# Side-chain edits to a minibinder against a Cellvibrio helicase

The target is a Cellvibrio protein annotated as a helicase, and the sequence used here may be just one domain of it.

Target sequence: MRMFLSAAFFMSAIALSASLPSPAAANSLKPFTTDGCSLWIDGTPEQPHLWRHCCVAHDLAYWQGGTKADRQQADADILACVKQAQGPGMAQYMYANVRWGGSPYWMSSYRWGYGWNYLDGIWPRGYKLPTAEEQAQIAAQLPAAQALMARDIELYPASKDKEPTPAPAN

The binder is a 69-residue minibinder with three helices.

Starting sequence: SEALRQLVLDELDDTERAQRELAASSAASRGMRAFARAMIAIVQILRKIVRRNPGITPDEMRFHIRALL

This is the structural model for those sequences.
Amino acid sequence: MRMFLSAAFFMSAIALSASLPSPAAANSLKPFTTDGCSLWIDGTPEQPHLWRHCCVAHDLAYWQGGTKADRQQADADILACVKQAQGPGMAQYMYANVRWGGSPYWMSSYRWGYGWNYLDGIWPRGYKLPTAEEQAQIAAQLPAAQALMARDIELYPASKDKEPTPAPAN
Amino acid sequence: SEALRQLVLDELDDTERAQRELAASSAASRGMRAFARAMIAIVQILRKIVRRNPGITPDEMRFHIRALL
């Protein structure tokens, strides 16, 4: 299930603490969630989850965020994954759409770095390289995220007659 | 700020590149290629808006992007 989170003028009790500026320069990583392909179908009528696993792996990378090069690789990975699962036409279509809709500067629930708050201070987080603290948060949550991904693939296999094969991380 | 504006312009360039690849793809259907051409036009409109507003704020930028997505 995909969570739609909008961070507008939200003031928490921590952010309003008069004694200190908010230590929320340390962003908090939300739990990983996935609903397969965002705003798209997961497969064909005959194989309704044919490329769902491609989107799930892409969501895991997008949840974590990172540099512009990291996003480029994640988008190249979904292109290759969908090409193998279905073919080059669908792969190129989905690739073009994630290059459009996945920018960390768009305020959407499926943006690059969607596990983090959209803002880092008064500016979008963008392609911020995770700090050591943020990398520790990723590492702490990654086993649960990978378990959720494995469970999703098990529940929605690409082929009813084949062993599930996770998308390569590269 | 002006730094954010340039970052958005760079994102629009990357987006347009992917759409031009789709528009030129023989593997893509006619409908997919037509979608890509429409998206290229939208990117060019967004670029003009972003370039015309050198003092654009983060909130104004998010508004224009949301209106087109």

The target's site has a helical part, which includes Tyr93, Ala96, Trp100 and the basic residues Lys68, Arg71 and Arg99. Its loops add Tyr105, Trp106, Met107, Trp123 and Tyr127, among others.

Every structure and binding outcome here comes from prediction, with nothing measured. Each trial makes one edit to the current lead, which at first is the starting design.

## 1. M39L

M39L, in helix 2, ranks lower than the starting design. The binder's Met39 rests against the target's Trp100, while the leucine variant cannot be placed reliably on the target. Flexible methionine may fit against the ring in a way that branched leucine cannot.

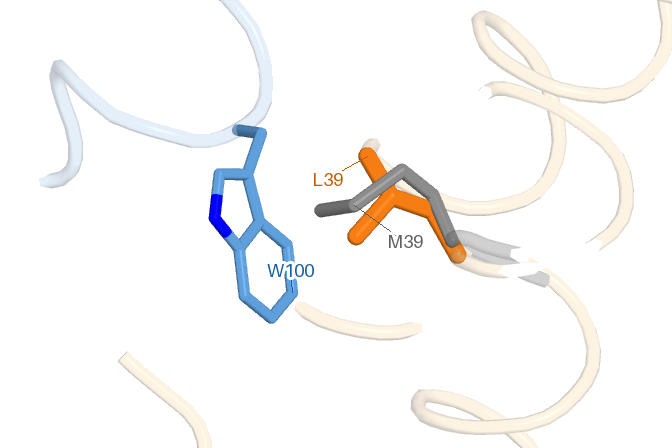
M39L beside the target's Trp100, with the old side chain gray, the new one orange and the target's residues blue. Here and below, any dashes link polar atoms that lie close in one sampled model; the description keeps to bonds found in a majority of the models.

## 2. I42V

I42V, also in helix 2, is predicted to be harmless, but brings no gain and is not kept. Isoleucine touches the target's Trp100 and the shorter valine has no consistent partner, so this particular contact appears dispensable.

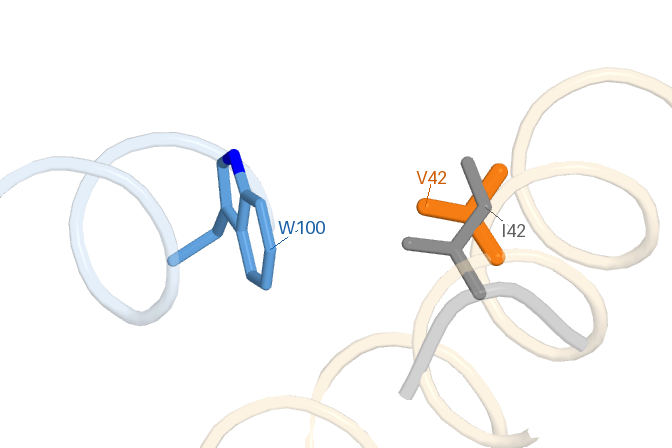
I42V with the target's Trp100.

## 3. M32N

The predicted effect of M32N is strongly negative. In helix 2, methionine lies across the target's Gly89, Met90 and Tyr93. Asparagine yields no trustworthy complex, plausibly because it is too short and polar for that patch.

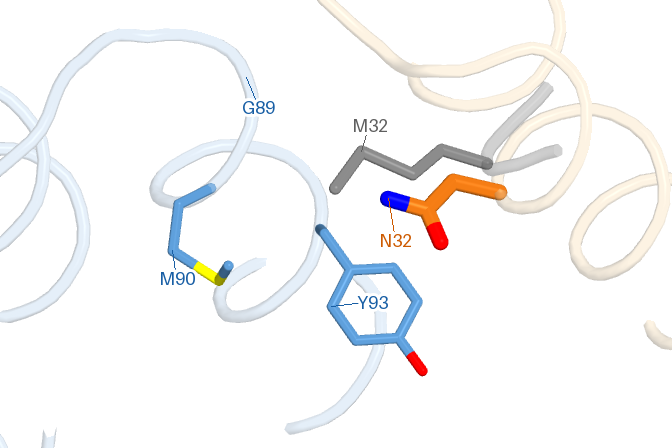
M32N near the target's Gly89, Met90 and Tyr93.

## 4. R62D

R62D, in helix 3, ranks far higher and becomes the current lead. Both side chains contact the target's Met107. Elsewhere, binder Glu11 picks up target Trp106, and binder Ala18 loses target Tyr95. These small shifts do not explain so large a gain, though a negative charge may be a better match for a site with several basic residues.

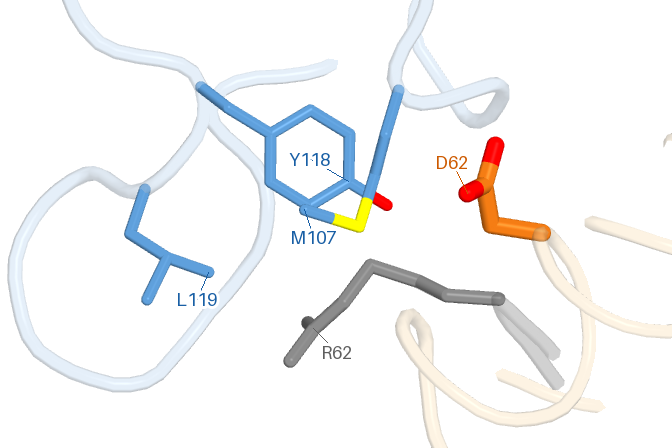
R62D with the target's Met107, Tyr118 and Leu119.

## 5. L22S

With L22S, the binder is predicted to bind much more weakly. Leucine reaches from helix 1 to the target's Gln92, Tyr93 and Ala96. The serine variant's placement is uncertain, but a small hydroxyl side chain would probably leave that surface uncovered.

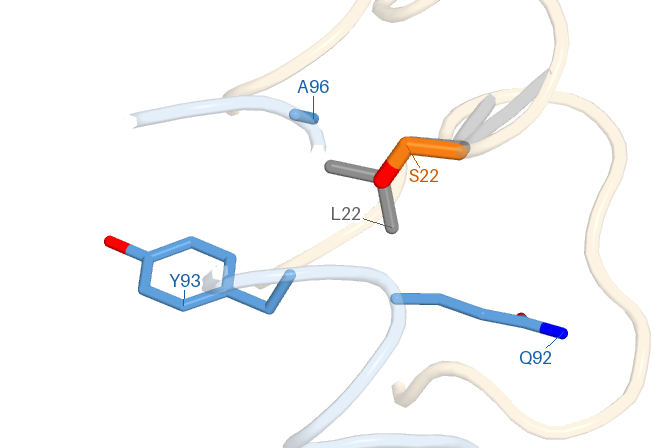
L22S, overlaid on the earlier design's pose, with the target's Gln92, Tyr93 and Ala96.

## 6. L4I

L4I ranks far lower than the current lead. Early in helix 1, leucine meets the target's Tyr105, Trp123 and Pro124, whereas isoleucine keeps only Trp123. The two are isomers, which points to shape: branching next to the backbone may keep isoleucine from reaching Tyr105.

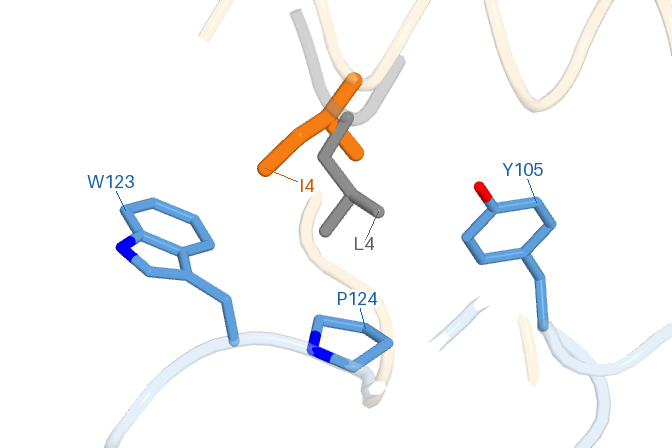
L4I among the target's Tyr105, Trp123 and Pro124.

## 7. Q19F

The Q19F variant is predicted to bind much more tightly, and the edit joins R62D in the current lead. In helix 1, glutamine hydrogen-bonds to the backbone of the target's Ala96. Phenylalanine trades that bond for packing against Ala96 and Trp100, and binder Ala18 also gains contact with Ala96. Burying this nonpolar surface is probably worth more than a hydrogen bond that water could also supply.

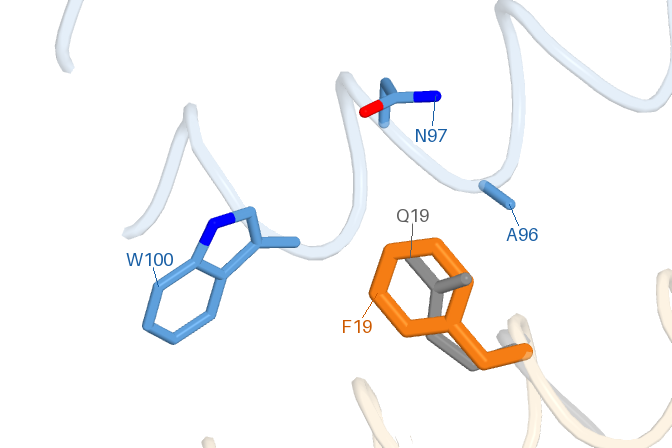
Q19F with the target's Ala96, Asn97 and Trp100.

## 8. D14W

D14W, in helix 1, is predicted to be harmful. Aspartate forms a salt bridge with the target's Lys68. Tryptophan lies against the target's Lys68, Gln72 and Arg99 but offers no charge, and binder Glu11 loses its own bridge to Lys68. Bulk seems a poor substitute for charge pairing here.

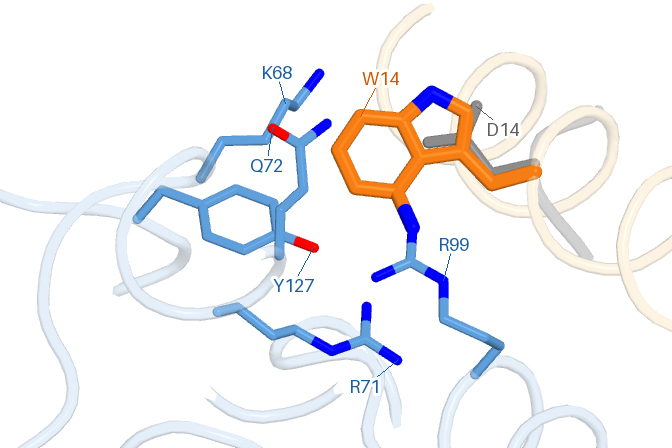
D14W with the target's Lys68, Arg71, Gln72, Arg99 and Tyr127.

## 9. F35V

F35V ranks about level with the current lead and is not adopted. From helix 2, phenylalanine contacts the target's Tyr93 and Asn97. Valine retains Tyr93 alone, suggesting that the ring's extra reach adds little.

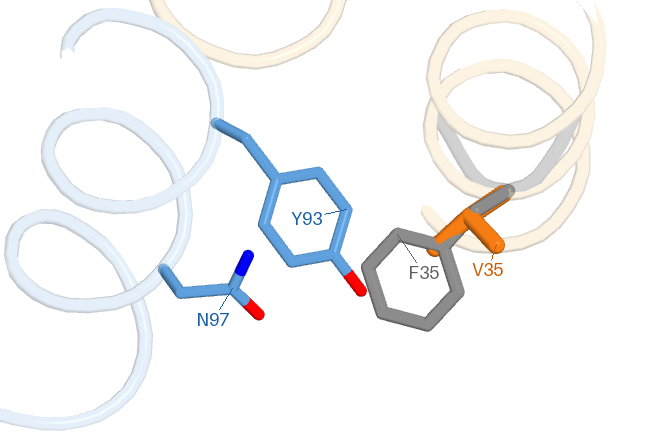
F35V beside the target's Tyr93 and Asn97.

## 10. R66K

The predicted effect of R66K is neutral, so arginine stays. This helix 3 residue only grazes the target's Met107, and lysine makes no lasting contact. With the charge preserved, there is apparently little to lose.

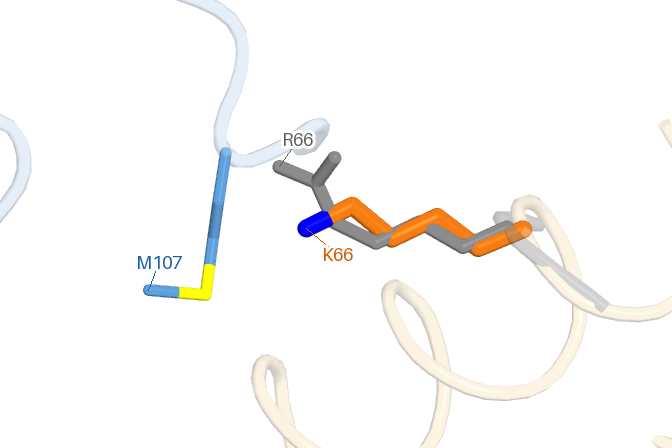
R66K near the target's Met107.

## 11. L4Q

L4Q is predicted to be very harmful. In the current lead, leucine sits against the target's Tyr105, while glutamine touches Trp123 instead. Binder Phe35 also loses target Asn97, and binder Pro58 loses target Tyr118. As with isoleucine, the drop coincides with losing Tyr105, which looks like this position's important partner.

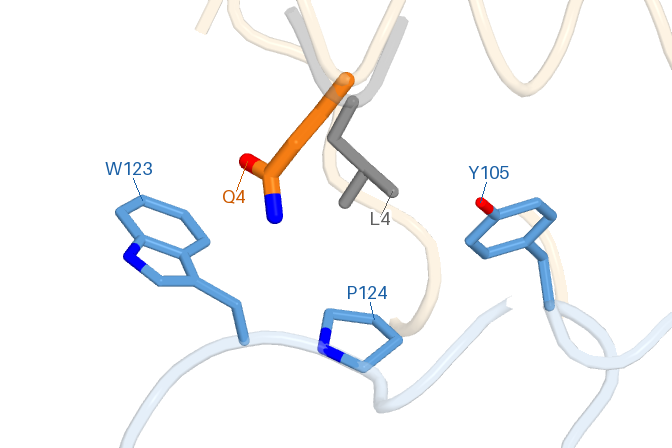
L4Q with the target's Tyr105, Trp123 and Pro124.

## 12. F19V

F19V ranks much lower. Phenylalanine covers the target's Ala96 and Trp100, but valine scarcely reaches Ala96. Binder Ala18 loses Ala96 too, and a hydrogen bond gained between binder Thr15 and the backbone of target Arg99 does not compensate. The position seems to need size as well as nonpolar character.

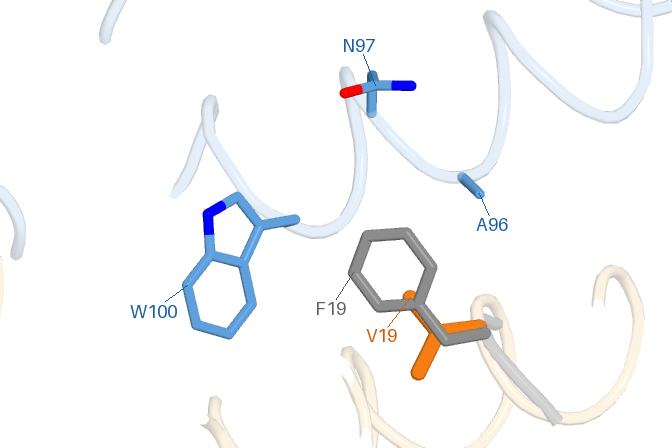
F19V beside the target's Ala96, Asn97 and Trp100.

## 13. A24S

A24S leaves the ranking essentially unchanged and is not carried forward. Neither side chain at this helix 1 position engages the target consistently, which likely explains the tolerance.

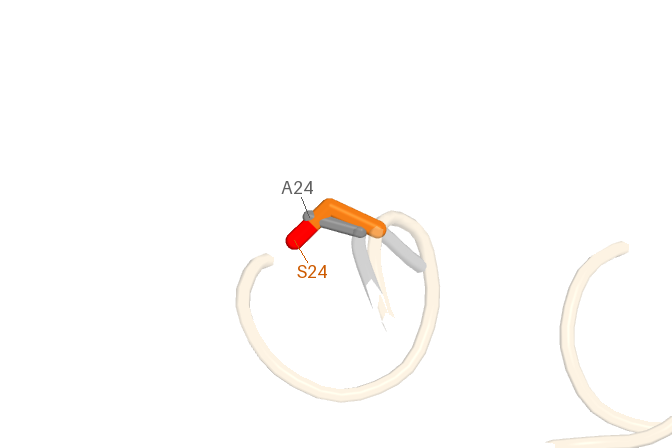
A24S, with no target residue close enough to draw.

## 14. L7A

L7A, in helix 1, is predicted to be harmless, though the current lead keeps leucine. Alanine still touches the target's Tyr105, and binder Leu4 gains target Pro124. A methyl group appears sufficient here.

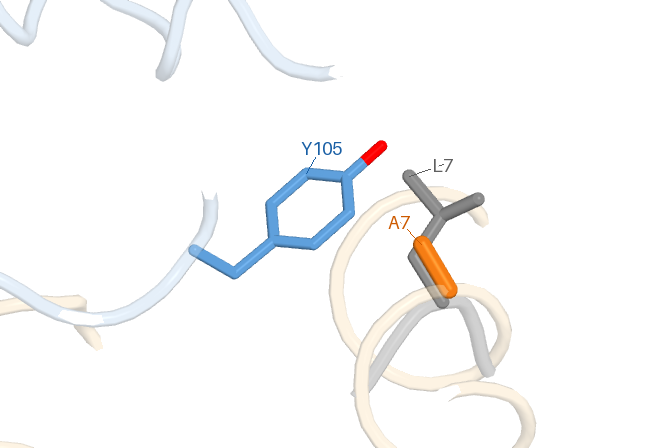
L7A next to the target's Tyr105.

## 15. L22I

The L22I variant is predicted to bind far more weakly. Leucine fits against the target's Gln92, Tyr93 and Ala96, while isoleucine gives no dependable model of the complex. Since serine also fares badly, the patch probably selects for leucine's shape as well as its hydrophobicity.

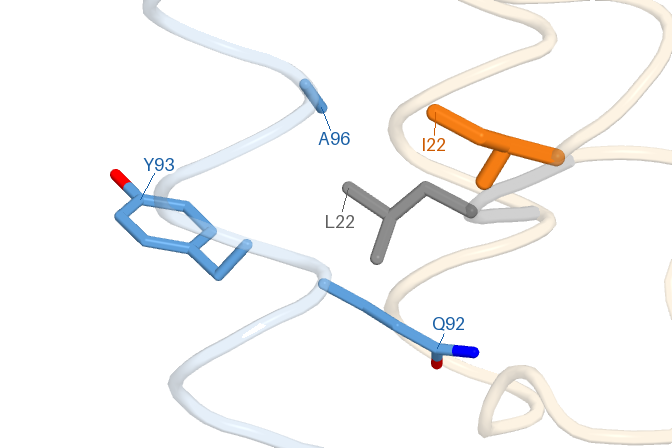
L22I with the target's Gln92, Tyr93 and Ala96.

## 16. E11G

E11G has a large negative predicted effect. Glutamate forms salt bridges with the target's Lys68 and Arg71, hydrogen-bonds to Ser103 and Tyr127, and nestles against Tyr105 and Trp106. The glycine variant has no clear predicted placement. Removing the side chain presumably dismantles this network, and glycine may also loosen helix 1.

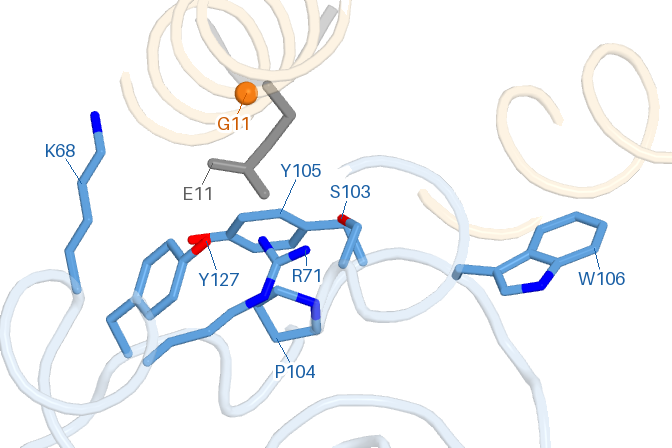
E11G amid the target's Lys68, Arg71, Ser103, Tyr105, Trp106 and Tyr127.

## 17. L4Y

L4Y ranks higher and enters the current lead. Where leucine contacts only the target's Tyr105, tyrosine spans Tyr105, Trp123 and Pro124 and hydrogen-bonds to the Tyr105 backbone. Unlike isoleucine and glutamine, it holds on to Tyr105, and its ring and hydroxyl seem well matched to these aromatic loops.

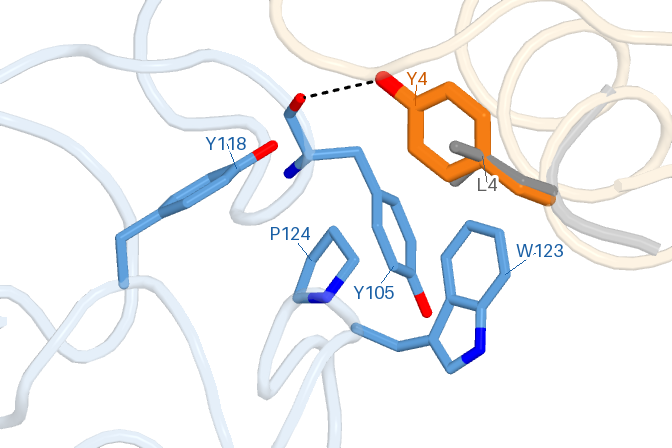
L4Y with the target's Tyr105, Tyr118, Trp123 and Pro124.

## 18. F35V

Repeated with L4Y in place, F35V again has a neutral predicted effect and is not kept. Valine once more preserves the contact with the target's Tyr93 and gives up Asn97, so the tolerance holds in both backgrounds.

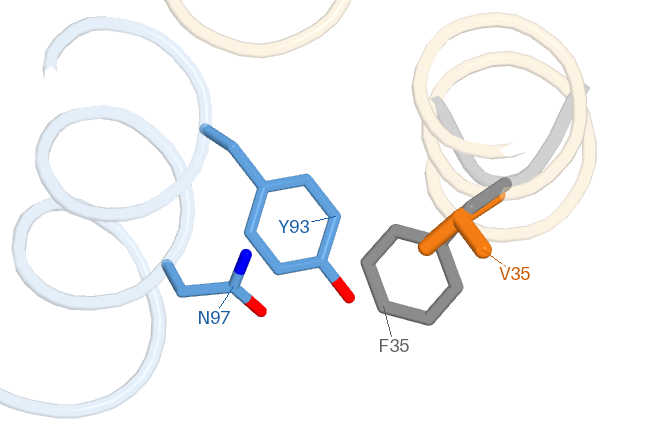
F35V with the target's Tyr93 and Asn97.

## The best design

The best design carries R62D, Q19F and L4Y. It ranks far higher than the start, and its interface is predicted with confidence.

Final sequence: SEAYRQLVLDELDDTERAFRELAASSAASRGMRAFARAMIAIVQILRKIVRRNPGITPDEMDFHIRALL

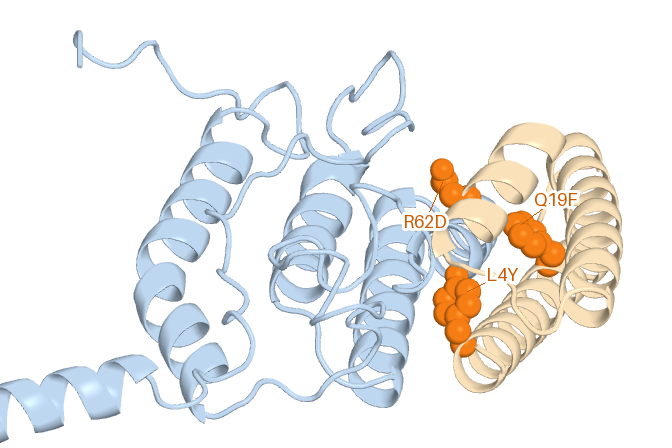
The final complex, with the target pale blue, the binder pale orange and the side chains changed by L4Y, Q19F and R62D as orange spheres.

## What this target wants from a binder

Against the target's helical surface, the predictions favor well-fitted nonpolar side chains: binder Phe19 and Met39 on target Trp100, and binder Leu22 and Met32 around target Tyr93. Facing the target's basic cluster, they favor acids, namely binder Glu11 and Asp14. At binder position 4, they prefer a side chain that reaches target Tyr105, with tyrosine the best tried. Aspartate is strongly preferred to arginine at binder position 62, for reasons the contacts leave unclear.

Binder positions 7, 24, 35, 42 and 66 each tolerate the substitution tried. The predictions argue against removing the acids, placing small or polar residues on the main nonpolar patches, and assuming that a conservative swap is safe, since L4I, L22I and M39L all rank lower.